Scientist: The target is the bacterial nucleoid-associated protein BRC22_02245.

Its sequence is: MFNKLKQFKEARDKAKEMQSKLEEKEITVSKGGFTGGNVEITMNGNMDIVDIDIDQDLLDPSNKGALEKYIKKAHDKASKKMQKKMAKEMKDMGGMPDIPGMS

The starting minibinder is: PSPAARAEAQEIFDRFVRLLRRLIEKRRKARGNPDGPELLRNPGVRQGIENQRERARRELAERQPELAAEYLALFDEALKRLLR

Computed backbone of the complex, before any changes:
Amino acid sequence: MFNKLKQFKEARDKAKEMQSKLEEKEITVSKGGFTGGNVEITMNGNMDIVDIDIDQDLLDPSNKGALEKYIKKAHDKASKKMQKKMAKEMKDMGGMPDIPGMS
Amino acid sequence: PSPAARAEAQEIFDRFVRLLRRLIEKRRKARGNPDGPELLRNPGVRQGIENQRERARRELAERQPELAAEYLALFDEALKRLLR
Repeated sequence: MFNKLKQFKEARDKAKEMQSKLEEKEITVSKGGFTGGNVEITMNGNMDIVDIDIDQDLLDPSNKGALEKYIKKAHDKASKKMQKKMAKEMKDMGGMPDIPGMS
Repeated sequence: PSPAARAEAQEIFDRFVRLLRRLIEKRRKARGNPDGPELLRNPGVRQGIENQRERARRELAERQPELAAEYLALFDEALKRLLR
């Protein structure tokens, strides 16, 4: 019983530490048109959007469709870029410890 | 509070100060490097700063509640320095 409780607390603490490390990993991406403004999204390693910066030019009602498109594209690009960043950092640290069924 | 409790509160503080600095630097660069008062005229910047402050407050309150008020005050002082 004592060993099981200690193992549970250690796993929880390690998970919280990993979450904190992932939250500090950030990327920023931008999407926009040739003549128009941009949408800029910052995403962290937990896949949270932590900041959005929309150029004032896109805030006109006539740009509603473009704004919606750029948000979707920026989110898609940010998600893919973050996945690549996490994969590279896992490789640089020597890979993940044992992951059953993933070898 | 124990030295371990202070170490954890300090780690949380340091991490959110780094994230706040990155936010402010990014927003300044996007706007031609305005000073703090001019930067704060943008409601999106104020919202972004408040969101980061709330994340710091929440984590401090969850993990080290006895130290949360002390370290949040230190966070607010760091924010003032970043916005000069």

Every structure and every shift in binding here is a prediction, not a measurement.

Imagine a design that differs from the start only by changing arginine 15 to histidine. How would its affinity compare?

Colleague: Its predicted affinity is far lower. Arg15, in the binder's first helix, forms a salt bridge with the target's Glu23 and rests against Ser20 and Glu24. With histidine, no reliable binding arrangement emerges. A shorter, mostly neutral side chain probably cannot replace that charge pair.

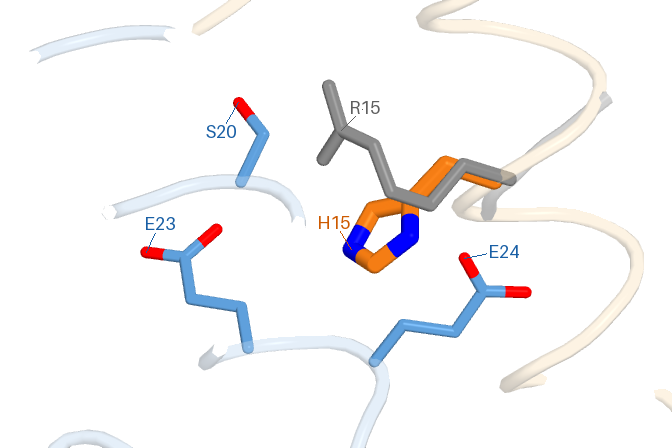
Arginine 15 to histidine, laid onto the starting pose, with the old side chain gray, the new one orange, and target Ser20, Glu23 and Glu24 blue. These views use one predicted model apiece and draw its polar contacts as dashes; some don't hold up in repeat predictions, and the text doesn't count them.

Scientist: Does changing lysine 26 to arginine leave binding intact?

Colleague: Yes, and predicted binding improves, making this the current lead. Lys26, also in the first helix, hydrogen-bonds to the target's Thr42. Arginine keeps that bond, settles against Thr28 and Thr42, and adds a salt bridge to Asp51. Both side chains are positive, so the gain probably comes from arginine's longer reach and its broad guanidinium group, which can engage several partners at once.

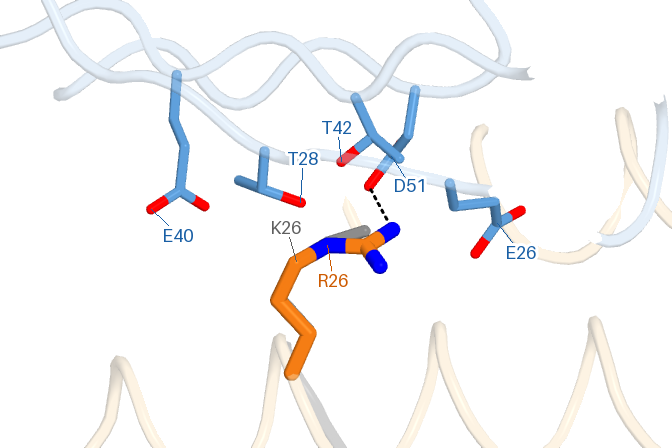
Lysine 26 to arginine, with target Glu26, Thr28, Glu40, Thr42 and Asp51.

Scientist: What would changing that arginine 26 to glutamate do to target engagement?

Colleague: Engagement is predicted to be far weaker, and the binder no longer has a convincing placement. Reversing the charge removes the partner for the target's Asp51 and presumably brings repulsion in its place.

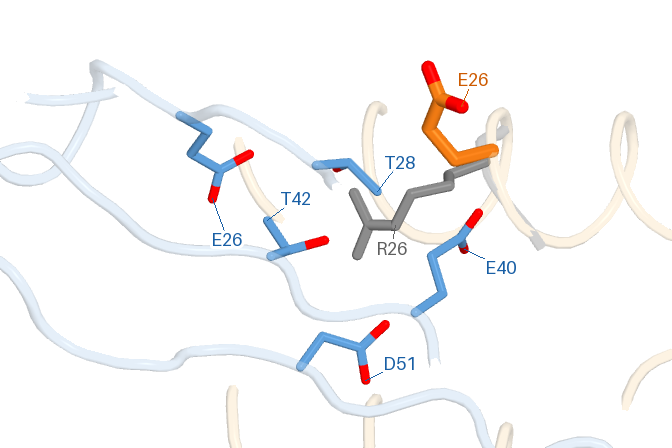
Arginine 26 to glutamate, overlaid on the earlier pose, with target Thr28, Thr42 and Asp51.

Scientist: I need a binder at least as good as the current lead. Does leucine 23 to arginine clear that bar?

Colleague: No, it falls far short in the predictions. The binder's Leu23, in the first helix, lies against the target's Asp51. Arginine might seem a natural partner for an aspartate, but the modelled complex becomes too uncertain to interpret. Perhaps this spot has room for a compact hydrophobic group and not a long, charged one.

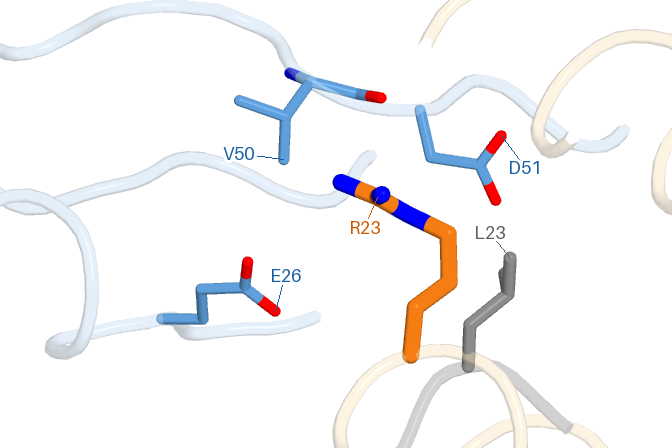
Leucine 23 to arginine, with target Glu26, Val50 and Asp51.

Scientist: Would you keep or drop a design that changes arginine 26 to alanine?

Colleague: Drop it; predicted binding suffers badly, with no dependable pose. A methyl group cannot reproduce arginine's contacts with the target's Thr28, Thr42 and Asp51. Since alanine introduces no negative charge, this suggests that losing the long, positive side chain is costly even without repulsion.

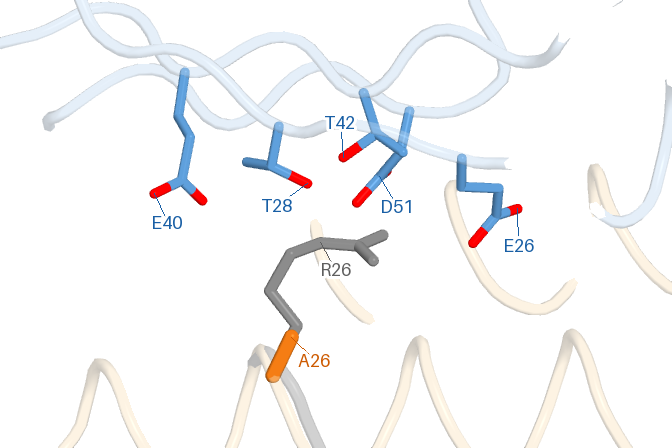
Arginine 26 to alanine, overlaid on the earlier pose, with target Thr28, Thr42 and Asp51.

Scientist: Leucine 19 to glutamine: good idea or bad idea for binding?

Colleague: Bad idea; predicted binding drops. Leu19, in the binder's first helix, sits against the target's Glu24 and Glu26. Glutamine trades that packing for a hydrogen bond to the backbone of target Glu23. Even glutamates have nonpolar carbons for a leucine to cover, and the new bond apparently does not repay the loss.

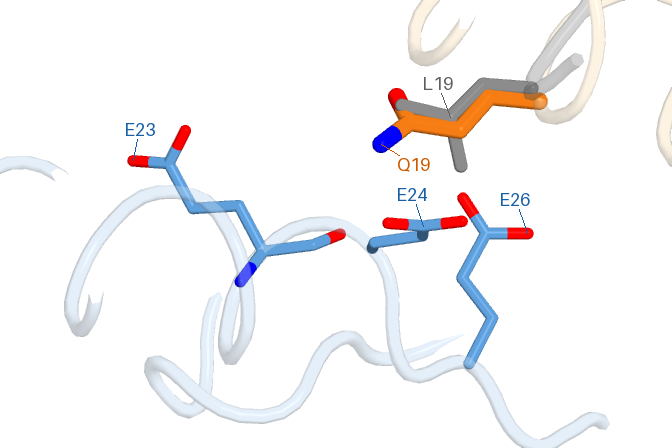
Leucine 19 to glutamine, with target Glu23, Glu24 and Glu26.

Scientist: Suppose the only change to the current lead is leucine 19 to histidine. How does affinity compare?

Colleague: It is computed to be much lower, and the binder cannot be placed with confidence. Histidine's flat, polar ring is probably a poor substitute for leucine's fit against the target's Glu24 and Glu26.

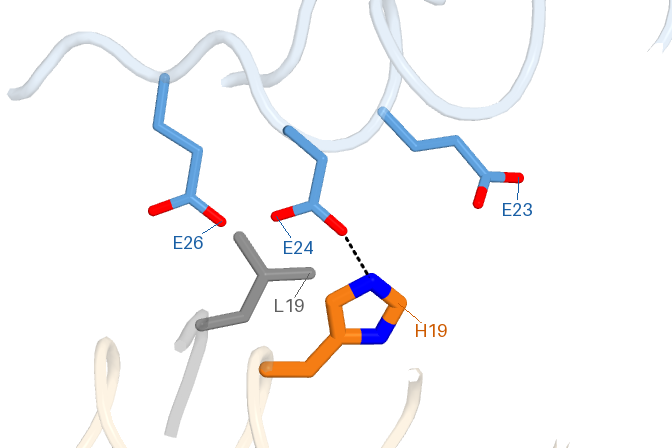
Leucine 19 to histidine, with target Glu23, Glu24 and Glu26.

Scientist: Is binding preserved on changing arginine 18 to glutamate?

Colleague: No, modelled binding is impaired. Arg18, in the first helix, forms a salt bridge with the target's Glu24, whereas glutamate finds no lasting contact. The binder's Leu19 also loses its packing against Glu24, and Arg22 loses its salt bridge to it. One charge reversal seems to unsettle the whole cluster around that acid.

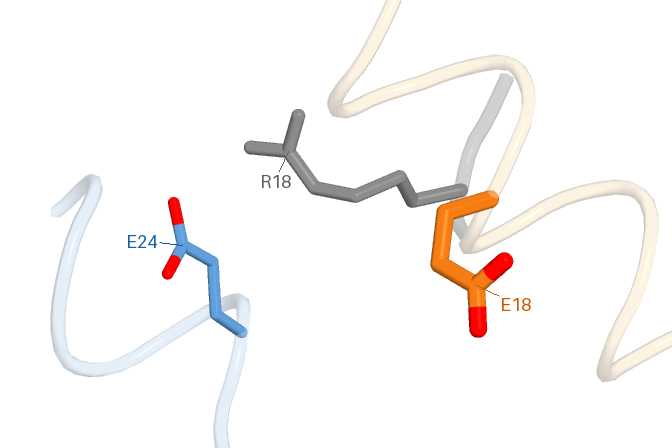
Arginine 18 to glutamate, with target Glu24.

Scientist: What do you expect for engagement from glutamate 59 to leucine?

Colleague: Much weaker engagement is predicted. Glu59, in the binder's third helix, lies near the target's Glu23, so removing a like charge might have been expected to help. Yet the leucine design has no trustworthy bound arrangement. The contacts do not explain this result.

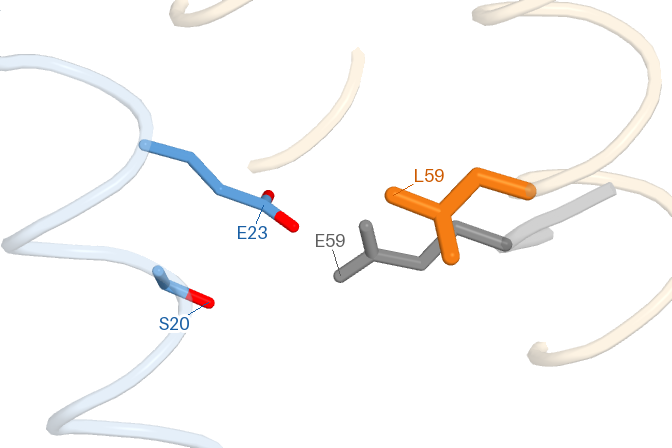
Glutamate 59 to leucine, with target Ser20 and Glu23.

Scientist: Does a design with glutamate 62 to tyrosine measure up to the current lead?

Colleague: Yes, it roughly matches it in predicted binding, though it does not replace it. Glu62, in the third helix, forms a salt bridge with the target's Lys16, while tyrosine makes no persistent contact. That bridge apparently contributes little, as is common for charge pairs exposed to water.

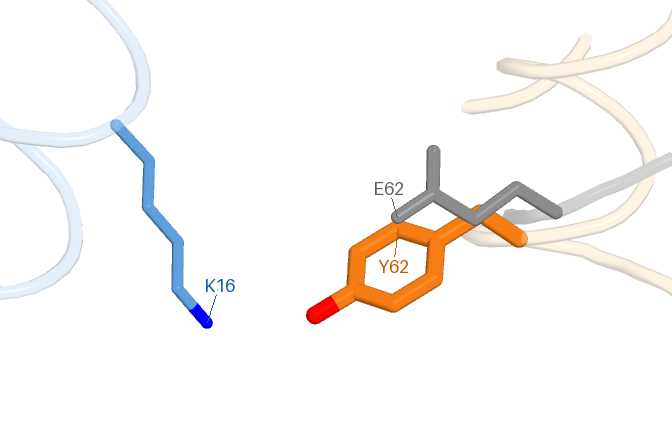
Glutamate 62 to tyrosine, with target Lys16.

Scientist: And leucine 19 to tyrosine: keep it or drop it?

Colleague: Drop it; computed binding falls sharply, leaving no well-defined complex. The large ring may not fit where leucine meets the target's Glu24 and Glu26. Taken with glutamine and histidine, this suggests that the position prefers a moderately sized aliphatic side chain.

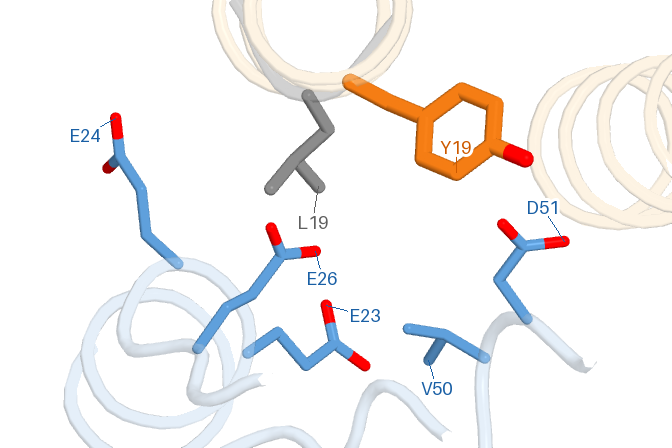
Leucine 19 to tyrosine, overlaid on the earlier pose, with target Glu23, Glu24, Glu26, Val50 and Asp51.

Scientist: Is glutamate 62 to arginine a good or a bad idea?

Colleague: Neither, really. Predicted binding holds about steady, and the current lead stays. The salt bridge to the target's Lys16 gives way to two positive charges near each other. Tolerance of both this and tyrosine suggests that binder position 62 carries little of the interface.

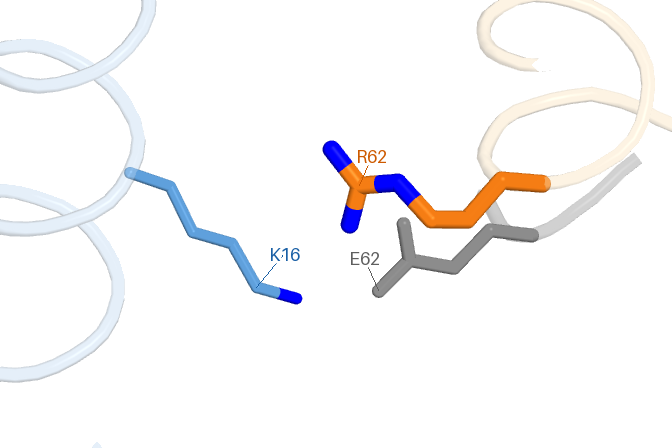
Glutamate 62 to arginine, with target Lys16.

Scientist: Picture the current lead with just arginine 15 to threonine. Where would its affinity stand?

Colleague: Far lower, by prediction. In the current lead, Arg15 hydrogen-bonds to the target's Ser20, leans on Ser20 and Glu24, and pairs with Glu23. The threonine design yields no credible pose. Threonine can form hydrogen bonds but, like histidine, probably lacks the reach and charge needed here.

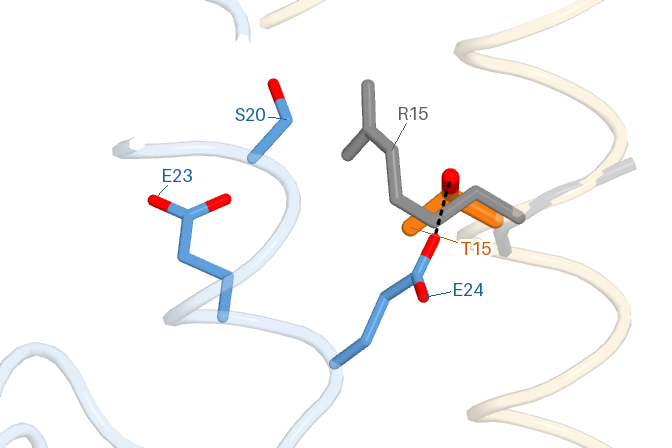
Arginine 15 to threonine, with target Ser20, Glu23 and Glu24.

Scientist: Does binding hold up with phenylalanine 16 to glutamine?

Colleague: Yes, and it is predicted to improve, so this becomes the current lead, with Arg26 retained. Phe16, in the first helix, only grazes the target's Glu23, while glutamine hydrogen-bonds to it. An amide plausibly suits that acidic residue better than a nonpolar ring does. Elsewhere, the binder's Leu19 gains packing against target Glu23, and its Arg26 against target Glu40.

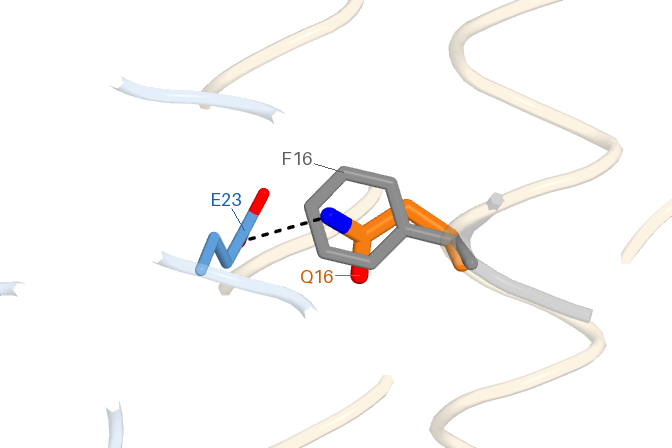
Phenylalanine 16 to glutamine, with target Glu23.

Scientist: How would engagement respond to changing alanine 30 to arginine?

Colleague: Stronger engagement is predicted, and Arg30 joins Gln16 and Arg26 in the current lead. Ala30, late in the first helix, just brushes the target's Asp53. Arginine forms salt bridges with Asp53 and Asp55, hydrogen-bonds to the Asp53 backbone, and lies against Glu40 and Asp53. It seems to reach an acidic patch that alanine leaves largely unused. Meanwhile, the binder's Arg26 gives up its packing against target Glu40 and gains a salt bridge to target Glu26.

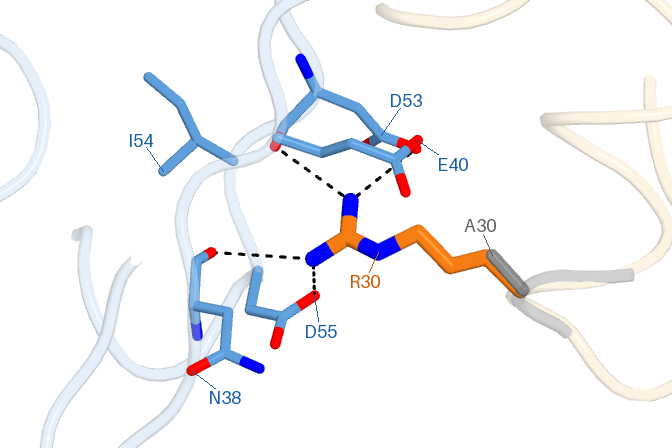
Alanine 30 to arginine, with target Asn38, Glu40, Asp53, Ile54 and Asp55.

Scientist: With that lead as the bar, does arginine 15 to proline clear it?

Colleague: No, its predicted binding falls far short. Proline loses arginine's contacts with the target's Ser20 and Glu23 and scarcely reaches Glu24. The binder's Leu19 also comes away from Glu24, and Arg22 loses its salt bridges to target Glu24 and Glu26. Proline may distort the helix as well, although histidine and threonine suggest that losing arginine is damaging enough.

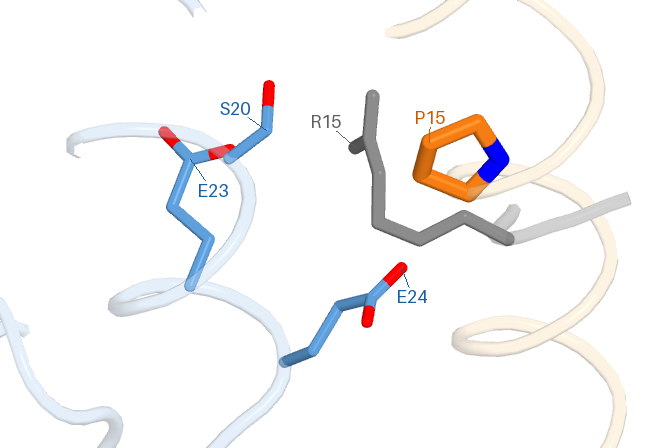
Arginine 15 to proline, with target Ser20, Glu23 and Glu24.

Scientist: Which design is best overall?

Colleague: The one combining lysine 26 to arginine, phenylalanine 16 to glutamine and alanine 30 to arginine. It is predicted to bind far better than the start, and its interface is modelled with confidence.

Its sequence is: PSPAARAEAQEIFDRQVRLLRRLIERRRKRRGNPDGPELLRNPGVRQGIENQRERARRELAERQPELAAEYLALFDEALKRLLR

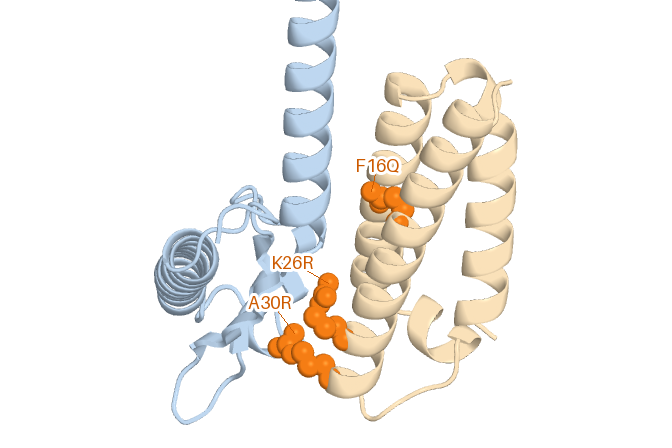
The whole final complex, with the target pale blue, the binder pale orange, and the changed side chains Gln16, Arg26 and Arg30 as orange spheres.

Scientist: So what does this target want from a binder?

Colleague: The predictions favor a helix that lays arginines along the target's acidic surface. At one end, the binder's Arg15, Arg18 and Arg22 engage target Glu23, Glu24 and Glu26, helped by a hydrogen-bonding glutamine at binder position 16. Further along, Arg26 links target Glu26, Thr42 and Asp51, while Arg27, Arg30 and Arg31 cover the patch of Asp51, Asp53 and Asp55. The case for Arg22, Arg27 and Arg31 rests on modelled contacts alone, since no design varies them.

Positive charge is not favored everywhere, however. Binder positions 19 and 23 do best with leucine among the residues tried, so the predictions argue against polar or aromatic groups at 19 and arginine at 23. They also disfavor shorter side chains at 15 or 26, acids at 18 or 26, and leucine in place of Glu59. Position 62 tolerates both replacements tried, a reminder that a salt bridge in a model need not add much to binding.